# A helical minibinder against a DUF1987 protein

The binder covers a surface formed mainly by two helices of its target, a DUF1987 domain-containing protein from the Bacteroidota/Chlorobiota group. Phenylalanine and leucine side chains make a hydrophobic patch there, bordered by lysines and an arginine. All structures and binding effects described here are computer predictions, not measurements.

Target sequence: MSEDLKIDGTEDSPTIELNAERGEIVISGRSLPEDAFSFYAPVMNWISSYISSPKSESVFIFKLEYFNTASAKQIFKIVGMANDLSKTHKVSVKWYYDEGDRDMLSSGERFSKLTNLPFEYIQN

Starting binder, 84 residues: NDDEEEEEEEIEEELRKIFPLFLEVFSLDEGDMTKEEERMFEKLFRIVDKLARGRADLKSMEKIFEEIKEYLEEELKELKKKKQ

This is the structural model for those sequences.
Amino acid sequence: MSEDLKIDGTEDSPTIELNAERGEIVISGRSLPEDAFSFYAPVMNWISSYISSPKSESVFIFKLEYFNTASAKQIFKIVGMANDLSKTHKVSVKWYYDEGDRDMLSSGERFSKLTNLPFEYIQN
Amino acid sequence: NDDEEEEEEEIEEELRKIFPLFLEVFSLDEGDMTKEEERMFEKLFRIVDKLARGRADLKSMEKIFEEIKEYLEEELKELKKKKQ
């Protein structure tokens, strides 16, 4: 049984809020950790555990102001796990972007195109 | 445009075949993105971007798909060899 995971963000690392009871996976802020693999490892472990006994509906929420290439690799893996879960359970993605931030909007569209997940694009 | 829709659907189908290969490589290669991984990742998104703009051309994309696929298959072979 997954317990909640909360990591407070910094100027260069995102806030992580993972809630098993609500089926909510929230990643927000700026993602430029010095070692993206190490930063996201507990997030990956949490999601893997959650998927073994998931809620009927899960929502992956990305409220990122920016992420670098190393973080993109990790986000890609998270989106992949969400896509796999969606084969047996209801899963959706909420992808936030600032007004005029075409790069962030395009990033969400790129991930969406690779999956069968419903993405909702939400302007801040 | 039936022909354009059919080509886009074929490209989307190829992307869906490549996506799990990328995931497997990224899962086995536990470090930060290598320069070669980054280059192939960028090529993948270039295809996606062209699809979004209605500029995808199956013939030109086939070469890019083959390049990505060859890279991923070779990388998977090497990564699985290291894990043994």

Binder helix 1 lays F19, F22, L23 and F26 against target F76, while helix 2 reaches from target T69 to R110 and L114. The loop between them meets target F37 and K73. Each round makes replacements in the current lead, the best binder so far.

## The hydrophobic patch and the loop beside it

Round 1. What happens with E30->K in the loop and F45->M in helix 2?

Prediction: The modelled interaction is about as strong as before, and the starting design remains the current lead. Residue 30 rests against target F37 with either charge. M45 keeps target R110 but loses the ring's contacts with F111 and L114, apparently at little cost.

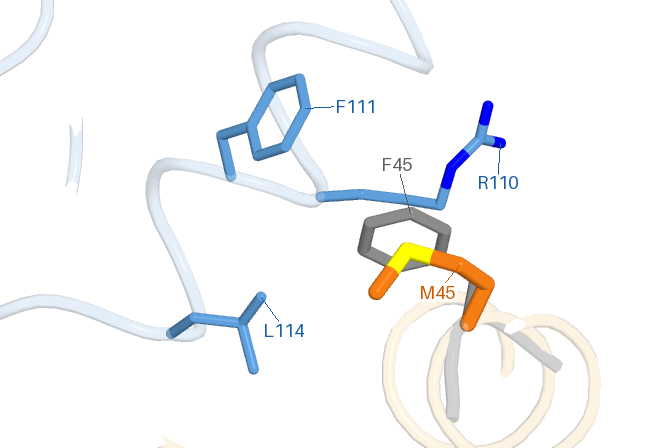
F45->M beside target R110, F111 and L114, with the old side chain gray, the new one orange and target residues blue. Throughout, dashed lines are the polar contacts of just the one model drawn; a bond that most other predictions lack is treated as absent in the text.

Round 2. What about F19->Y in helix 1, E30->G in the loop and F41->W in helix 2?

Prediction: The set is expected to hurt and is dropped. Y19 adds a hydrogen bond to the backbone of target G80, and W41 adds contact with target K73, but G30 nearly loses target F37. Larger rings or a more flexible loop may outweigh the gains.

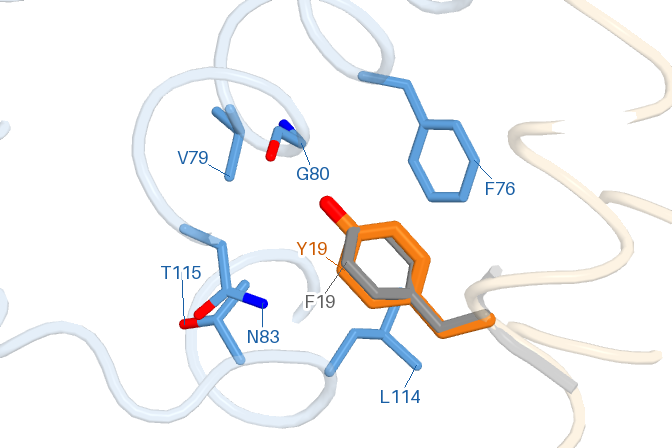
F19->Y among target F76, V79, G80, N83, L114 and T115.

Round 3. How do L15->K in helix 1 and L51->H in helix 2 fare?

Prediction: They are predicted to destabilize the complex severely, and neither is kept. The leucines lay against target L114 and K113, respectively, and the variant cannot be placed reliably. Polar side chains may disrupt packing at the interface or within the binder.

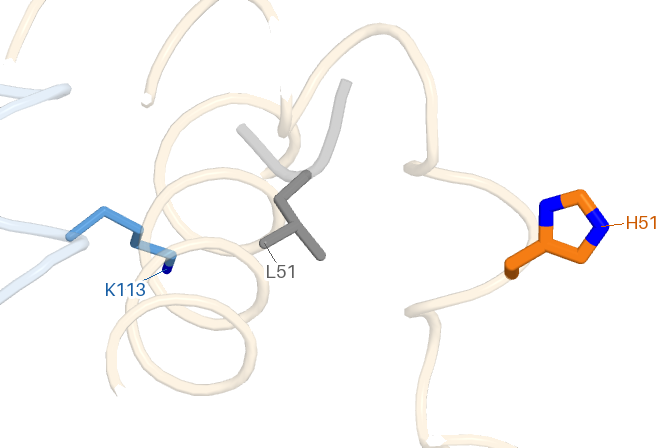
L51->H near target K113, with the variant laid onto the earlier design's pose.

Round 4. What follows from E30->F and G31->T, both in the loop?

Prediction: The modelled interface deteriorates, so the current lead stands. F30 still touches target F37, and T31 retains glycine's backbone hydrogen bond to target K73. Binder D29 trades its backbone bond to that lysine for a salt bridge, perhaps because branched threonine reshapes the loop.

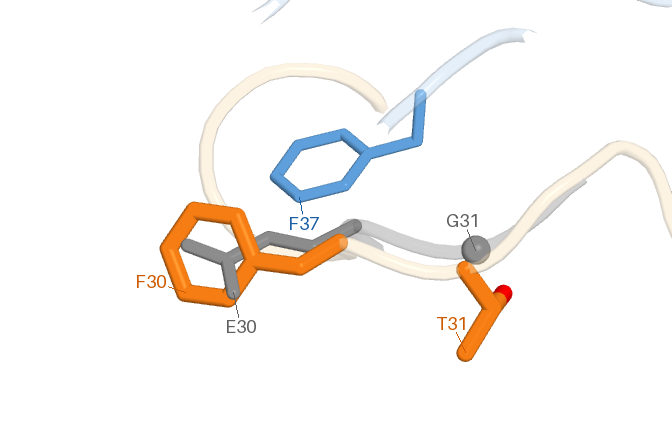
G31->T and E30->F beside target F37.

Round 5. What do F26->L and S27->Q do in helix 1?

Prediction: The modelled interaction gets much weaker, and both are discarded. F26 spanned target K73, F76 and K77, whereas the smaller leucine misses K77. Residue 27 only grazes that lysine in either form, so the lost ring is the likelier cause, though it is not tested alone.

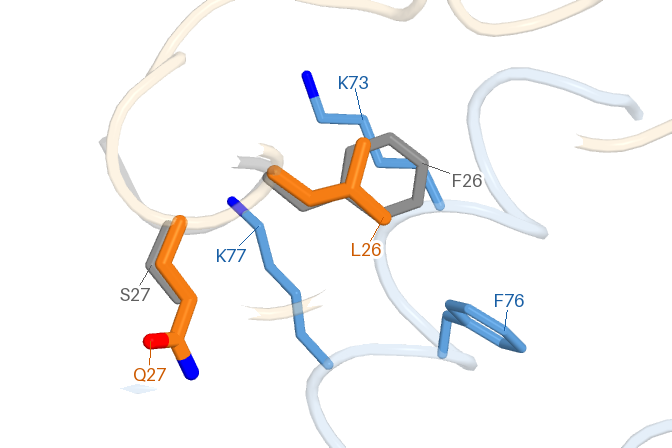
F26->L and S27->Q with target K73, F76 and K77.

## The charged rim and the patch within it

Round 6. What comes of D29->E in the loop and A52->R in helix 2?

Prediction: The pair is expected to help, and the variant becomes the current lead. E29 forms a salt bridge with target K73 in place of a backbone hydrogen bond. Where alanine made no lasting contact, R52 reaches target K113 and pairs with E109, despite the like charge of R110 nearby. Longer side chains plausibly bring opposite charges together at both sites.

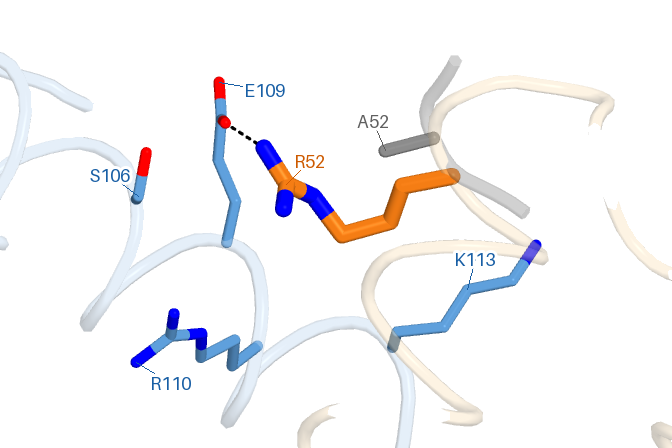
A52->R with target S106, E109, R110 and K113.

Round 7. How does helix 2 respond to L44->F and F45->M?

Prediction: The modelled interface improves, and both are carried forward. F44 touches target F76 and L114, and M45 touches target R110, F111 and L114, just as their predecessors did. Since F45->M was part of a neutral pair in round 1, the gain may come from the larger residue at 44 or its fit beside a flexible methionine.

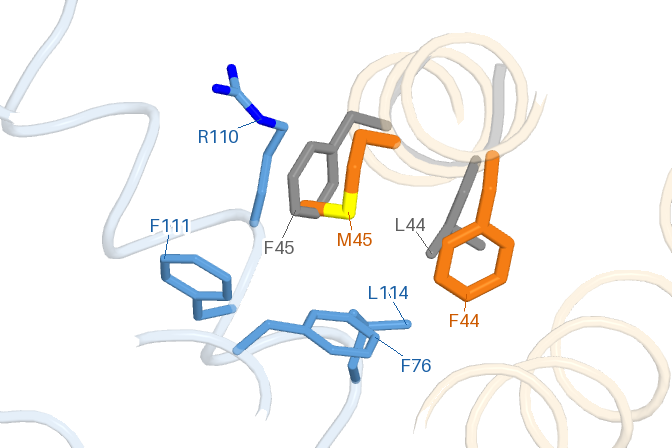
F45->M and L44->F against target F76, R110, F111 and L114.

Round 8. What is the effect of E12->L and L23->Q in helix 1, with R53->L in helix 2?

Prediction: Together they are predicted to stabilize the complex, and all join the current lead. Q23 keeps leucine's contacts with target F76 and G80, and its amide bonds to the F76 backbone. L12 gives up a salt bridge to target K113, while residue 53 stays off the interface. Binder R16 gains hydrogen bonds to the backbone of target K113 and T115. Q23 is a plausible contributor, but no replacement is isolated.

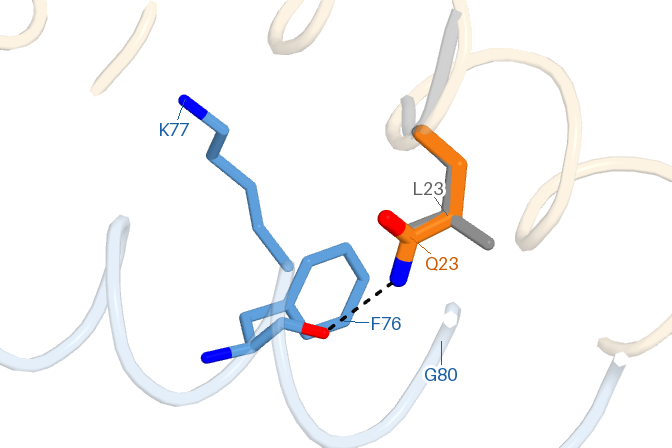
L23->Q beside target F76, K77 and G80.

Round 9. What changes with S27->D in helix 1 and F41->Y in helix 2?

Prediction: Expected binding is about the same, and neither is adopted. Y41 meets target F76 as phenylalanine did, and D27 comes just within reach of target K77. Binder Q23 and F44 lose contact with target F76, without an evident net penalty.

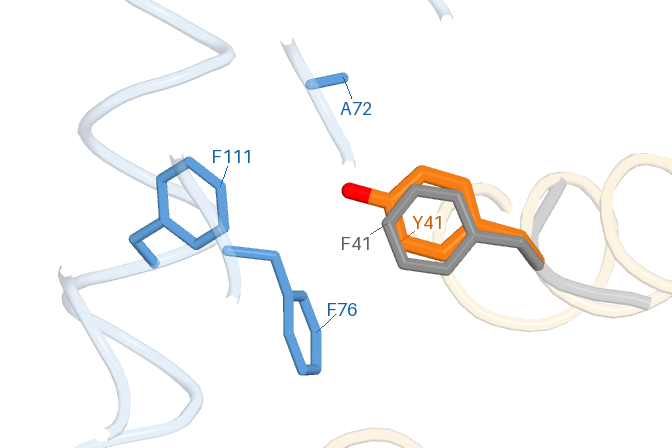
F41->Y with target A72, F76 and F111.

## The outer contacts and their neighbours

Round 10. What about E4->R and R16->K in helix 1, plus S60->E in helix 3?

Prediction: The modelled interaction holds steady, as does the current lead. K16 keeps a hydrogen bond to target N116 but loses arginine's bonds to the target backbone, suggesting these add little. Positions 4 and 60 make no lasting target contact before or after.

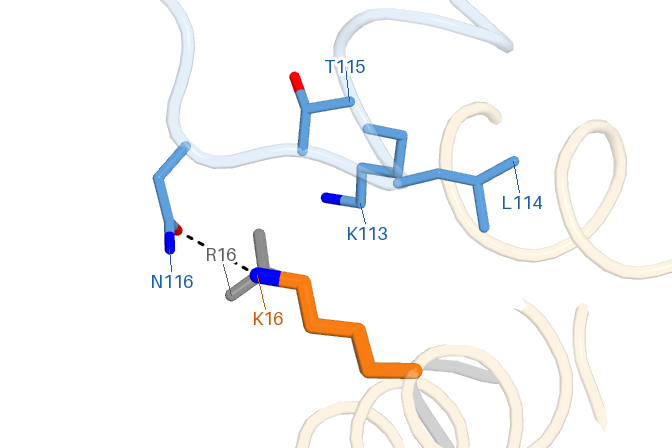
R16->K near target K113, L114, T115 and N116.

Round 11. How do E38->T and D49->W fare in helix 2?

Prediction: The modelled interface deteriorates sharply, and the pair is dropped. The shorter T38 nearly loses target T69. W49 still lies against target R110 but cannot form aspartate's salt bridge. Lost reach at 38 or excess bulk at 49 could be responsible.

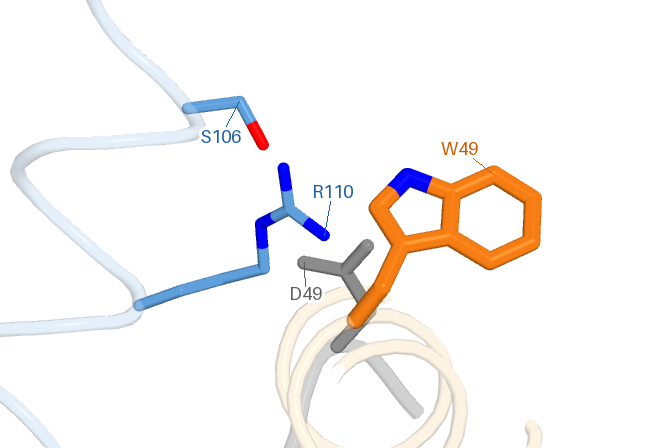
D49->W beside target S106 and R110.

Round 12. What if R16->K in helix 1 accompanies F41->Y in helix 2?

Prediction: This is expected neither to help nor to hurt, and it is not kept. K16 again retains only its bond to target N116, and Y41 stays on target F76. Binder F44 and M45 lose target F76 and F111, respectively, so this packing seems to have some slack.

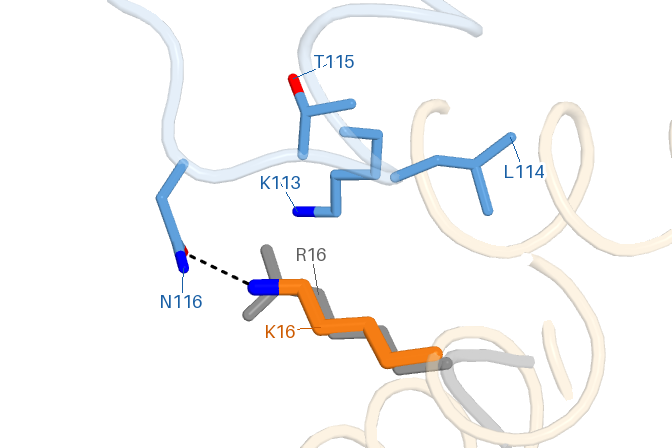
R16->K with target K113, L114, T115 and N116.

Round 13. And if F41->Y is paired with E30->K in the loop?

Prediction: The modelled complex is about as stable, leaving the current lead in place. K30 preserves contact with target F37 and Y41 with target F76, while binder F44 and M45 lose the same contacts as in round 12. Charge at position 30 again seems unimportant.

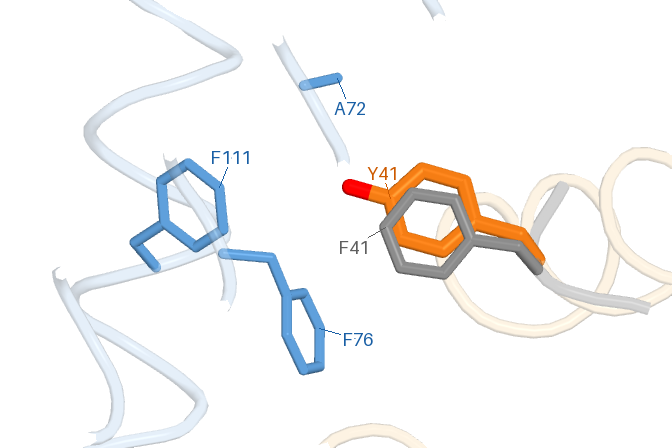
F41->Y beside target A72, F76 and F111.

Round 14. What results from R16->S in helix 1 and D49->Q in helix 2?

Prediction: Modelled binding is essentially unchanged, and neither is carried forward. S16 loses arginine's hydrogen bonds to the target. Q49 stays against target R110, exchanging the salt bridge for a hydrogen bond to target S106. Loss of that salt bridge alone therefore seems unlikely to explain round 11.

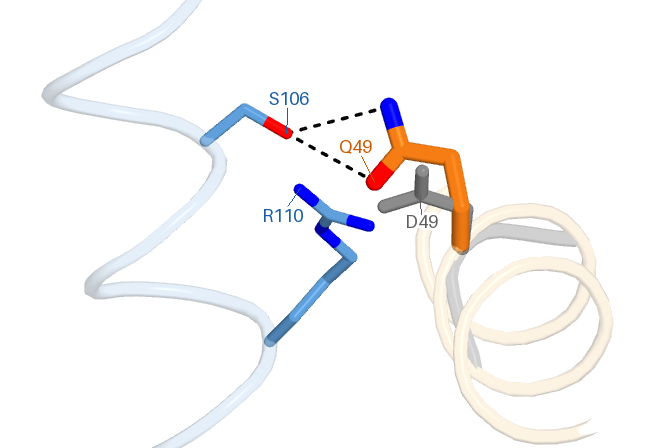
D49->Q beside target S106 and R110.

Round 15. What do G31->A and D32->F in the loop do alongside D49->P in helix 2?

Prediction: They are expected to hurt greatly and are discarded. Previously, the G31 backbone bonded to target K73, D32 skimmed the target, and D49 paired with target R110. The variant has no dependable placement, so its contacts are unknown. Proline may break the helix, or the loop may need glycine's flexibility.

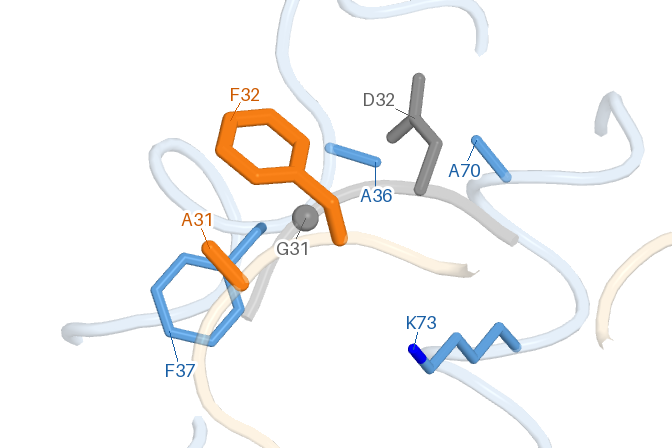
G31->A and D32->F with target A36, F37, A70 and K73.

Round 16. What happens with E38->K and E42->D in helix 2?

Prediction: The modelled interface is comparable, and the current lead stays. K38 touches target T69 as glutamate did, and residue 42 has no lasting target contact either way. Taken with round 11, this suggests length matters more than charge at 38.

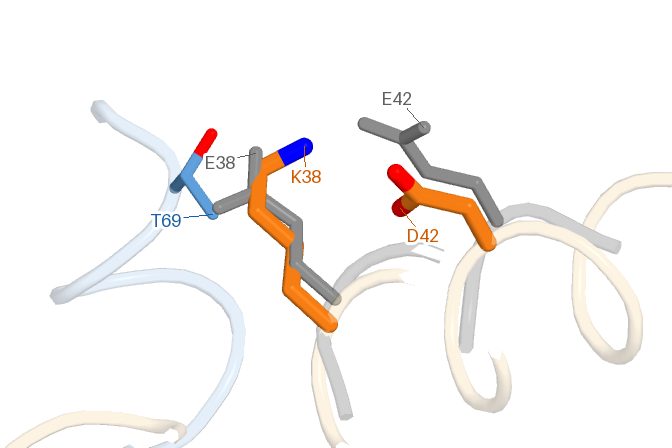
E38->K and E42->D with target T69.

Round 17. How does helix 1 respond to R16->K and E24->K?

Prediction: The modelled interaction gets neither stronger nor weaker, and the pair is not adopted. K16 once more keeps target N116 and loses the backbone bonds. Position 24 stays off the interface with either charge.

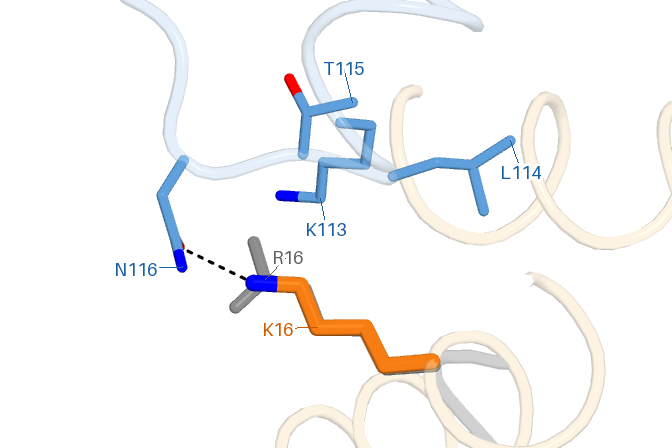
R16->K beside target K113, L114, T115 and N116.

## The whole interface

The best design is the one from round 8, carrying E12->L, L23->Q, D29->E, L44->F, F45->M, A52->R and R53->L. Its modelled interaction is much stronger than the starting design's, and its interface is predicted with confidence.

Final binder: NDDEEEEEEEILEELRKIFPLFQEVFSLEEGDMTKEEERMFEKFMRIVDKLRLGRADLKSMEKIFEEIKEYLEEELKELKKKKQ

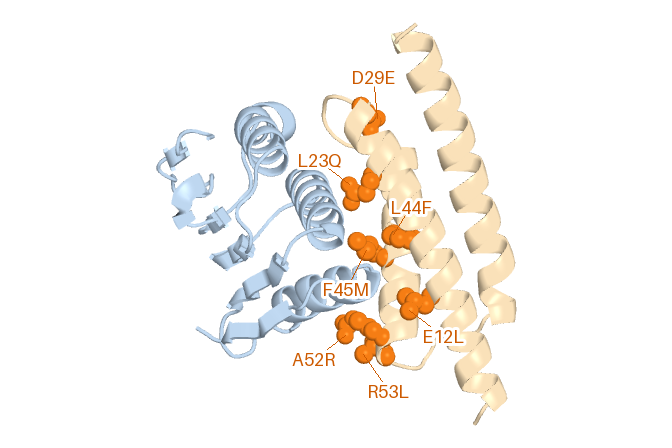
The final complex, with the target pale blue, the binder pale orange and side chains that differ from the start as orange spheres.

The predictions favor a hydrophobic centre: binder rings at 19, 22, 26, 41 and 44 around target F76, with M45 and V48 against target L114. Binder Q23 fits beside these, combining packing with a hydrogen bond. At the rim, they favor long, complementary side chains, with binder E29 facing target K73 and binder R52 facing target E109. Binder position 38 appears to suit a long side chain of either charge, and 49 a modest polar one, while 16 and the charge at 30 are permissive.

Because replacements came in groups, the cautions are inferences. The predictions argue against shrinking binder F26, making L15 and L51 polar, replacing G31, shortening residue 38, or putting tryptophan or proline at 49.